The target was a WW domain-containing protein from Pseudomonadota, possibly a single domain of it: MTKMDTHDAQPDWADAPEGEGWNWLAQDADGRWFWYRTEPQLNWSGGVWRSNSRNQRPAGEGAPDPDWDRTLRRRPGAKE

The starting binder was an antibody Fv: VH: QVQLQESGPGLVKPSETLSLTCTVSGFSDTSYFDHWVRQAPGKGLEWLGVIQYDGSTYYNTPFTSRLTISVDTSKNQFSLKLSSVTAADTAVYYCARTVLSKGNHWGQGTLVTVSS VL: EIVLTQSPDFQSVTPKEKVTITCRASQSVLILLHWYQQKPDQSPKLLIKHAAVLISGIPSRFSGSGSGTDFTLTINSLEAEDAATYYCQQSFSAPLTFGQGTKLEIK

Co-folded model of the target and the binder:
């Protein structure tokens, strides 16, 4: 059982990578979640969000979501 | 609210270059992908390629040597050039724009006939 | 290249009947399979994205299902206006590809 699988399909912000700026979270079509330092963009194919690889880190896997293209989340209270 | 309209010559001679422009009007987001799709008379749909808002492109394999897709942001247009055409390139050509999770939009299509 | 094979190629159907169209992919496309309707002399119109997500404004008689390689478009109570050609399309891997189409006619 992962820490995000009881009632919430989203990774916990407390588990974000150390360092400044990990303020974005999104799920790819296959269910993988990623942390991002910069706002990721939908790709035209592949069912993935895109960003510079230095600004992306694995955040775990959840159940695939047919609305994966609407899973972009900004960290609550993050500075602009 | 977004509208797409194809324009260009309806008749092109063999060996010449087919050139079409898609004019986009209405409000548009900053993240979108512009596609060209064609359909030979009585046949199915064939994806030709895509251009991103940043100008990068991807072309379907059979067309990589003949196809150029480009964008002119000052005119809200994107274009298709297909060189060295033959009768097999006769088709209705559609432009389309996909806008993140908001949907997609297609032009009406324009028939281009390749004939002597 | 991912080949999409639809079945049937053609179907003549009576209004109010349930219609099922299948699409089989040559390799997994996850849920990145979309359904379009095309009426004569019109551009394609997106009905369903991501296998099963109905597009806003599309009648609820349309539904989609499947994942991986096997997908189904269902029209639960066919209307006369549903006579058209239906295409599946995948966006998992470039090049983007369409199925060969399924033409529905009204008896």
């Amino acid at each position: 059982m992962t820490k995000m699988d009881t009632h919430d399909a989203q990774p916990d912000w407390a588990d974000a990578p150390e360092g400044e700026g990990w303020n974005w979270l999104a799920q790819d079509a296959d269910g993988r979640w990623f942390w991002y330092r910069t706002e990721p963009q939908l790709n035209w194919s592949g069912g993935v969000w895109r960003s510079n690889s230095r600004n992306q880190r694995p955040a775990g896997e959840g159940a695939p979501d047919p609305d994966w293209d609407r899973t972009l989340r900004r960290r609550p209270g993050a500075k602009e | 609210q977004v509208q797409l309209q194809e324009s260009g010559p309806g008749l092109v001679k063999p060996s010449e270059t087919l050139s079409l422009t898609c004019t986009v009007s209405g409000f548009s987001d900053t993240s979108y992908f512009d596609h060209w799709v064609r359909q030979a008379p009585g046949k199915g749909l064939e994806w030709l390629g895509v251009i991103q808002y940043d100008g990068s492109t991807y072309y379907n394999t059979p067309f990589t040597s003949r196809l150029t897709i480009s964008v002119d942001t000052s005119k809200n247009q994107f274009s298709l050039k297909l060189s060295s055409v033959t009768a097999a390139d006769t088709a209705v050509y559609y432009c389309a724009r996909t806008v993140l999770s908001k949907g997609n939009h297609w032009g009406q299509g324009t028939l281009v006939t390749v004939s002597s | 290249e991912i080949v999409l094979t639809q079945s049937p190629d053609f179907q003549s159907v009576t209004p109010k009947e349930k219609v099922t169209i299948t699409c089989r992919a040559s390799q997994s496309v996850l849920i990145l399979l979309h359904w379009y309707q095309q009426k004569p002399d019109q551009s394609p119109k997106l009905l369903i994205k991501h296998a099963a997500v109905l597009i806003s404004g599309i009648p609820s008689r349309f539904s989609g299902s499947g994942s991986g390689t096997d997908f189904t478009l269902t029209i639960n109570s066919l209307e006369a206006e549903d006579a058209a050609t239906y295409y599946c399309q995948q966006s998992f891997s470039a090049p983007l590809t369409f199925g060969q189409g399924t033409k529905l006619e009204i008896k």

Every structure and outcome described here was predicted by computation, and none was measured. Residues are numbered sequentially along each chain, not by an antibody convention.

The site lay in the target's loops. Target W44 was surrounded by VH F33, W47, V50 and Y58 and by VL A94 and L96. Nearby, the backbone of target G46 hydrogen-bonded to the backbones of VL S91 and F92. VH also reached target Q41 to N43, while VL covered target A29, D30 and much of the stretch from P66 to R70. The starting design served as the first running best.

## Mutant 1: CDR-H2

VH V50Y + Q52L scored far below the starting design. VH V50 had rested against target W44, which VH Q52 only grazed. The mutant could not be placed reliably on the target, so its contacts were unknown. A tyrosine may have been too large for the space that valine occupied beside the indole ring.

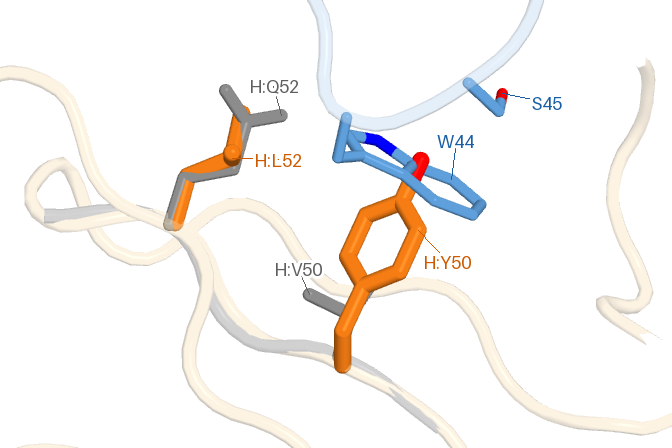
VH V50Y + Q52L laid onto the earlier pose near target W44 and S45, with old side chains gray, new ones orange and target residues blue. The close-ups each come from a single predicted structure, whose polar contacts are dashed; the text follows the consensus of the predictions, so the two can differ.

## Mutant 2: CDRs H2, L1 and L2

With VH V50F + VL L30N + VL H50F, the modelled interaction became much weaker, and no dependable pose emerged. VL H50 had hydrogen-bonded to target W68 and the backbone of target P66, which a phenylalanine side chain cannot do. Crowding of target W44, or loss of VL L30's packing against target D30, could also have contributed.

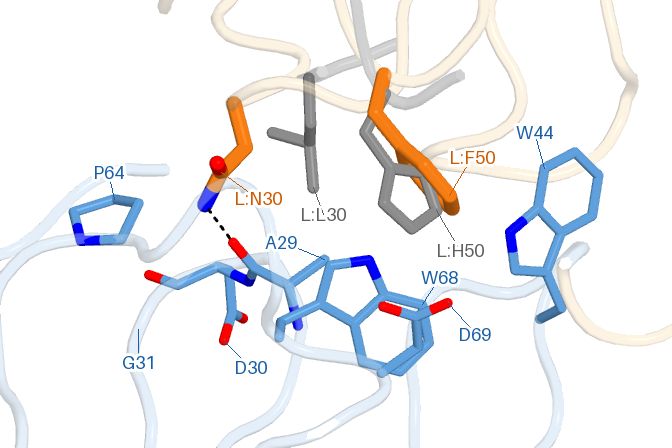
VL H50F + L30N, with target residues including A29, D30, W68 and D69.

## Mutant 3: Two methionines and a tyrosine

VH Q52M + VL L32M + VL V53Y fell far below the running best. VL L32 had nestled among target A29, G46, G47 and W68, and VL V53 had lain against target P66. Longer or bulkier side chains may have fitted these surfaces poorly, but the mutant's placement was too uncertain to tell.

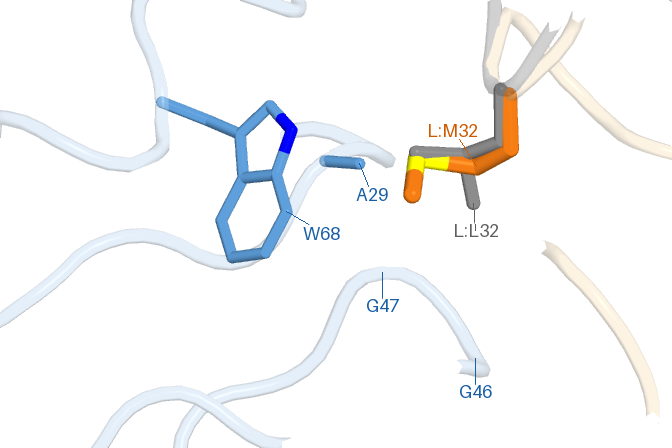
VL L32M among target A29, G46, G47 and W68.

## Mutant 4: CDRs H2, H3 and L2

VH V50W + VH S101D + VL H50G greatly weakened the modelled interaction and left no trustworthy pose. Each mutation carried a plausible cost. Tryptophan added bulk beside target W44, aspartate put a negative charge where serine had touched the acidic target D69, and glycine removed the ring that had met target P66, W68 and D69.

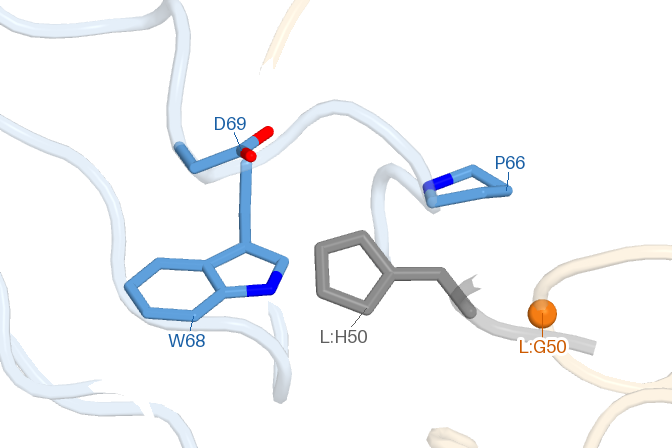
VL H50G beside target P66, W68 and D69.

## Mutant 5: CDRs H1, L2 and L3

The combination VH S31D + VL H50W + VL S91G scored far below the running best. The original residues had all made hydrogen bonds: VH S31 to target Q41, VL H50 to target P66 and W68, and VL S91 to target G46. The new complex was too uncertain to read. Tryptophan may not have reproduced histidine's geometry, and glycine may have loosened CDR-L3.

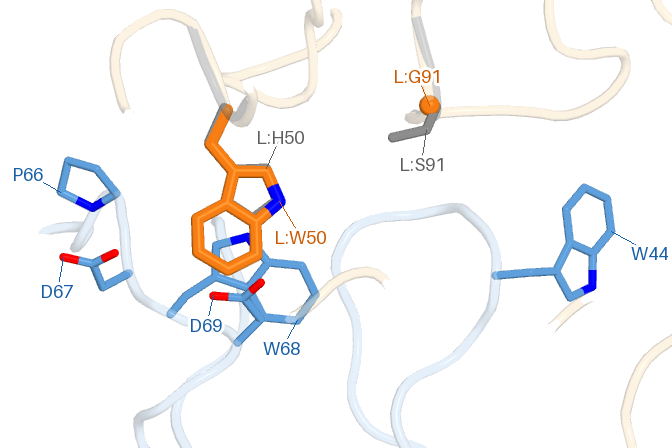
VL H50W + S91G laid onto the earlier pose, with target W44 and P66 to D69.

## Mutant 6: CDRs L1 and L3

After VL I31V + S91R, the modelled interaction was far weaker, with no well-defined arrangement of the partners. Valine shortened a side chain that had touched target P66. VL S91 had bonded to target G46 through its backbone, which arginine could in principle also do, but so large a side chain may have prevented the close approach required.

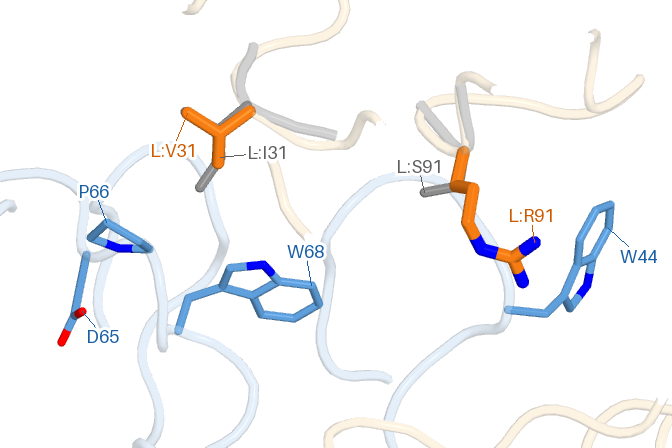
VL S91R + I31V laid onto the earlier pose, with target W44, D65, P66 and W68.

## Mutant 7: CDRs H2 and L3

VH Y58H + VL L96F scored below the running best. Both new residues still lay against target W44, and VL F96 also reached target S45. Elsewhere, VH F33 lost its contact with target L42 and VL H50 its hydrogen bond to target W68, although VL K49 no longer sat near the like-charged target R70. Reshaping the pocket apparently cost more at a distance than it gained locally.

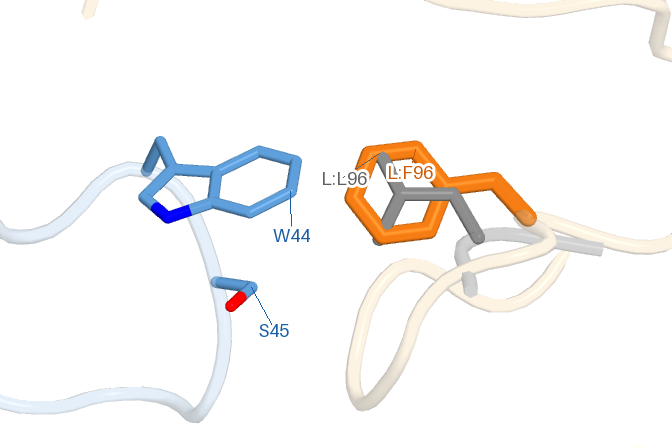
VL L96F beside target W44 and S45.

## Mutant 8: CDRs H1 and H2

VH F33Y + Q52E strengthened the modelled interaction and became the running best. VH Y33 kept phenylalanine's contacts with target L42, N43 and W44 and added a hydrogen bond to the L42 backbone. Where glutamine had only brushed target W44, VH E52 packed against it, hydrogen-bonded to it and formed a salt bridge with target R50.

Both mutations added polar interactions with little change in shape, which probably explained the gain, though their shares could not be separated. Both were carried forward.

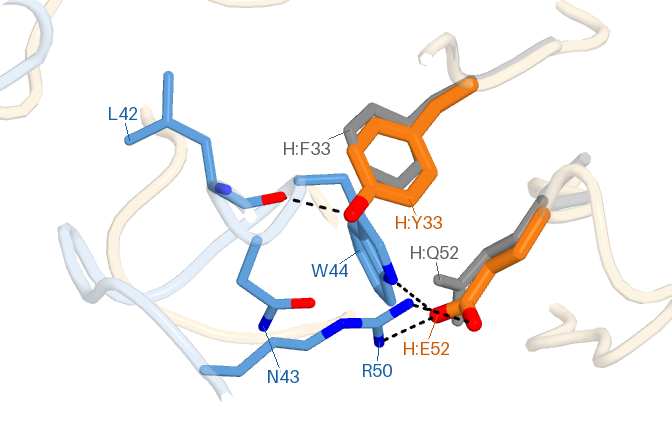
VH F33Y + Q52E with target L42, N43, W44 and R50.

## Mutant 9: CDRs H1 and L3

VH S31Q + VL A94H + VL L96I scored far below the new running best and could not be positioned with confidence. VH S31 had by then been only marginally in contact with target Q41, whereas VL A94 and L96 both bordered target W44. A larger residue and a differently branched one may have distorted that side of the pocket.

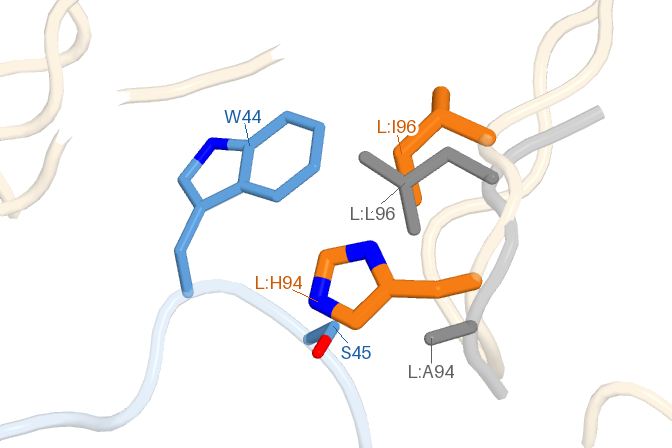
VL L96I + A94H beside target W44 and S45.

## Mutant 10: Two VH tyrosines

The modelled interaction weakened sharply with VH Y33R + Y58F. VH R33 retained the hydrogen bond to the target L42 backbone and still touched target W44, but it stopped packing against L42 and N43 and brought a positive charge close to target R50. VH F58 met target W44 as tyrosine had. Arginine was therefore the likelier cause, though it was not tested alone.

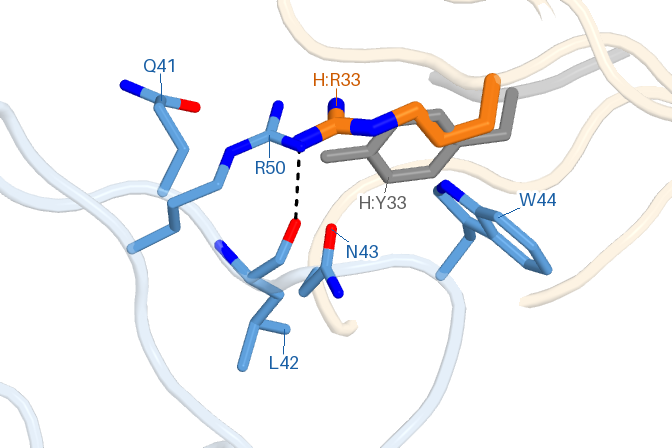
VH Y33R with target Q41 to W44 and R50.

## Mutant 11: CDR-L1

VL V29I + L30I scored about level with the running best and was not kept. VL position 29 made no consistent target contact with either side chain. VL I30 preserved the contact with target D30 and added target A29, while VH S31 regained its hydrogen bond to target Q41. These extra contacts brought no clear predicted benefit.

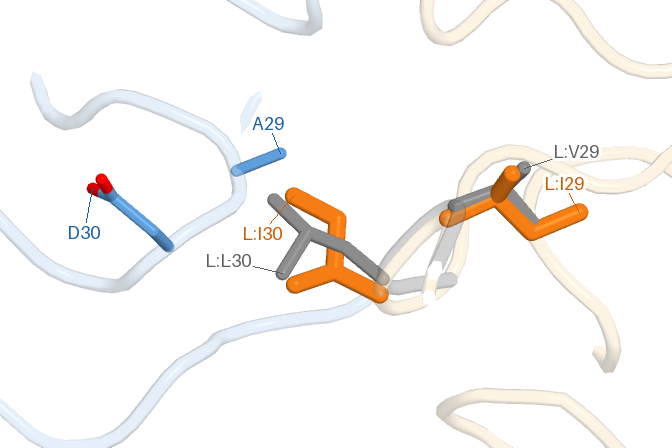
VL L30I + V29I near target A29 and D30.

## Mutant 12: CDRs H1 and L2

VH T30K + VH S31Y + VL A52S scored above the running best and replaced it, so all three mutations were carried forward. VH Y31 packed against target Q41, which serine had scarcely reached. VH position 30 had no persistent target contact before or after, and VL S52 gained only a glancing contact with target P66. The broad tyrosine ring offered the simplest explanation, but no mutant isolated its effect.

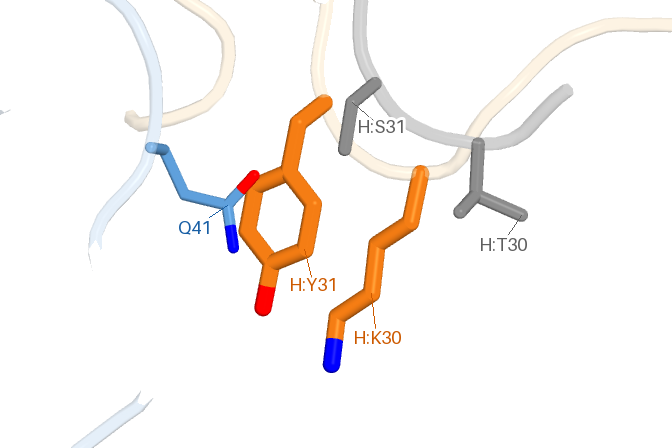
VH S31Y + T30K near target Q41.

## Mutant 13: CDRs H3 and L1

With VH L100F + VL L32Y, the design dropped far below the running best and had no reliable pose. VH L100 had packed against target L42, and VL L32 against target A29, G46, G47 and W68. Rigid aromatic rings may have been too bulky for spaces that accommodated leucine.

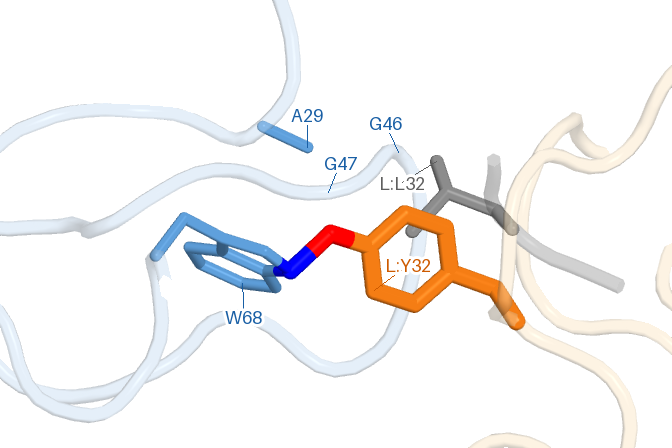
VL L32Y among target A29, G46, G47 and W68.

## Mutant 14: Two valines

VH Y33V + VL L32V made the modelled interaction much weaker, leaving the binding geometry unresolved. Valine lacked the ring and hydroxyl with which VH Y33 had engaged target L42 to W44 and, in the running best, hydrogen-bonded to target R50. At VL 32, valine may have been too short to span the surface that leucine covered.

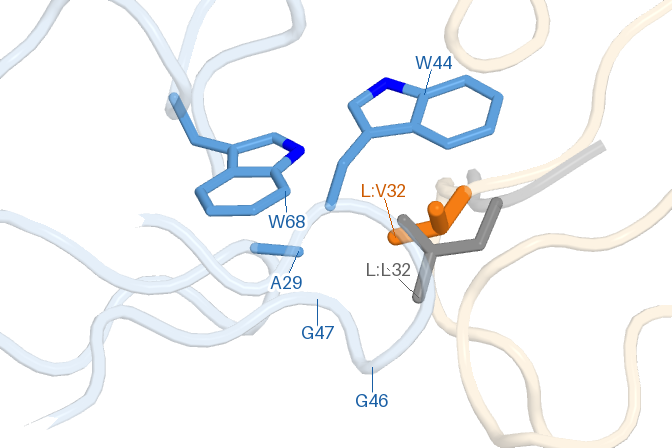
VL L32V with target A29, W44, G46, G47 and W68.

## Mutant 15: CDRs H1, H2 and L3

VH Y31G + VH D54K + VL S91D scored far below the running best. Glycine gave up the packing against target Q41. VH D54 had lightly touched target R50, whereas lysine, which shares arginine's charge, made no lasting contact. VL D91 lay against target S45 but lacked serine's backbone hydrogen bond to target G46, and VH E52 lost its hydrogen bond to target W44. Any of these losses could have contributed.

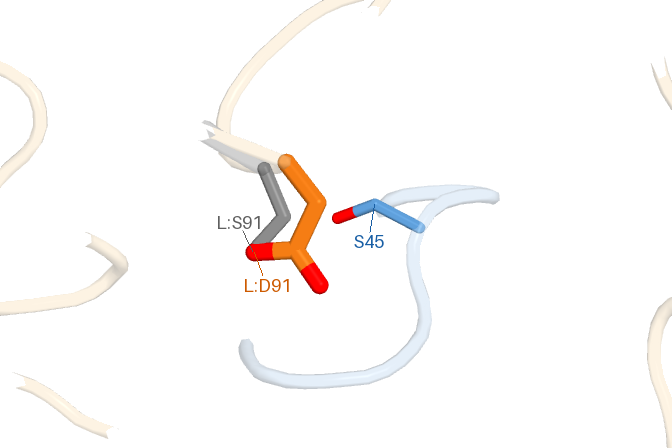
VL S91D beside target S45, with the old binder laid onto the new pose.

## The resulting design

Mutant 12 was the overall best. It carried VH T30K + S31Y + F33Y + Q52E together with VL A52S, had a confidently predicted interface and scored far above the start.

Its sequence was: VH: QVQLQESGPGLVKPSETLSLTCTVSGFSDKYYYDHWVRQAPGKGLEWLGVIEYDGSTYYNTPFTSRLTISVDTSKNQFSLKLSSVTAADTAVYYCARTVLSKGNHWGQGTLVTVSS VL: EIVLTQSPDFQSVTPKEKVTITCRASQSVLILLHWYQQKPDQSPKLLIKHASVLISGIPSRFSGSGSGTDFTLTINSLEAEDAATYYCQQSFSAPLTFGQGTKLEIK

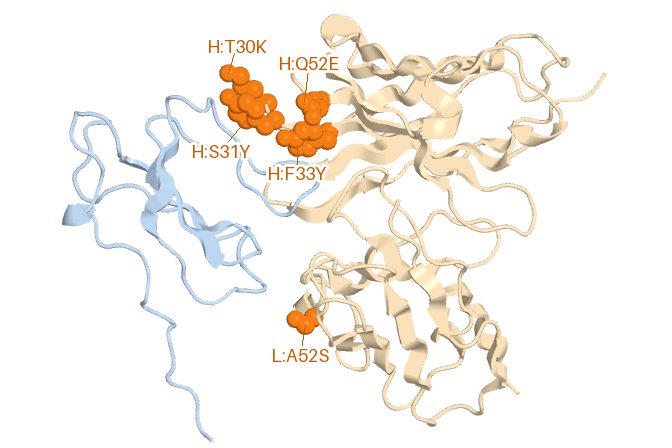
The final complex, with the target pale blue, the binder pale orange and side chains that differ from the start as orange spheres.

## What the predictions favored

The predictions favored a close-fitting pocket for target W44, with rings at VH Y33, H35, W47 and Y58 and aliphatic side chains at VH V50, VL A94 and VL L96. At its rim, they preferred tyrosine at VH 33 paired with glutamate at VH 52, which together supplied polar partners for target W44, R50 and the L42 backbone. Tyrosine at VH 31, against target Q41, belonged to another favored combination.

On the VL side, the best-scoring design kept L32 between the target loops, H50 hydrogen-bonded to target P66 and W68, K49 paired with target D69, and the backbones of S91 and F92 bonded to target G46.

The predictions disfavored mutants with aromatic residues at VH 50, added positive charge near target R50, or replacements of VL L32, H50 or S91. Because those mutations always came with others, each warning remained an inference. Overall, the models favored preserving the shape of the central contacts while adding hydrogen bonds, complementary charge and packing around them.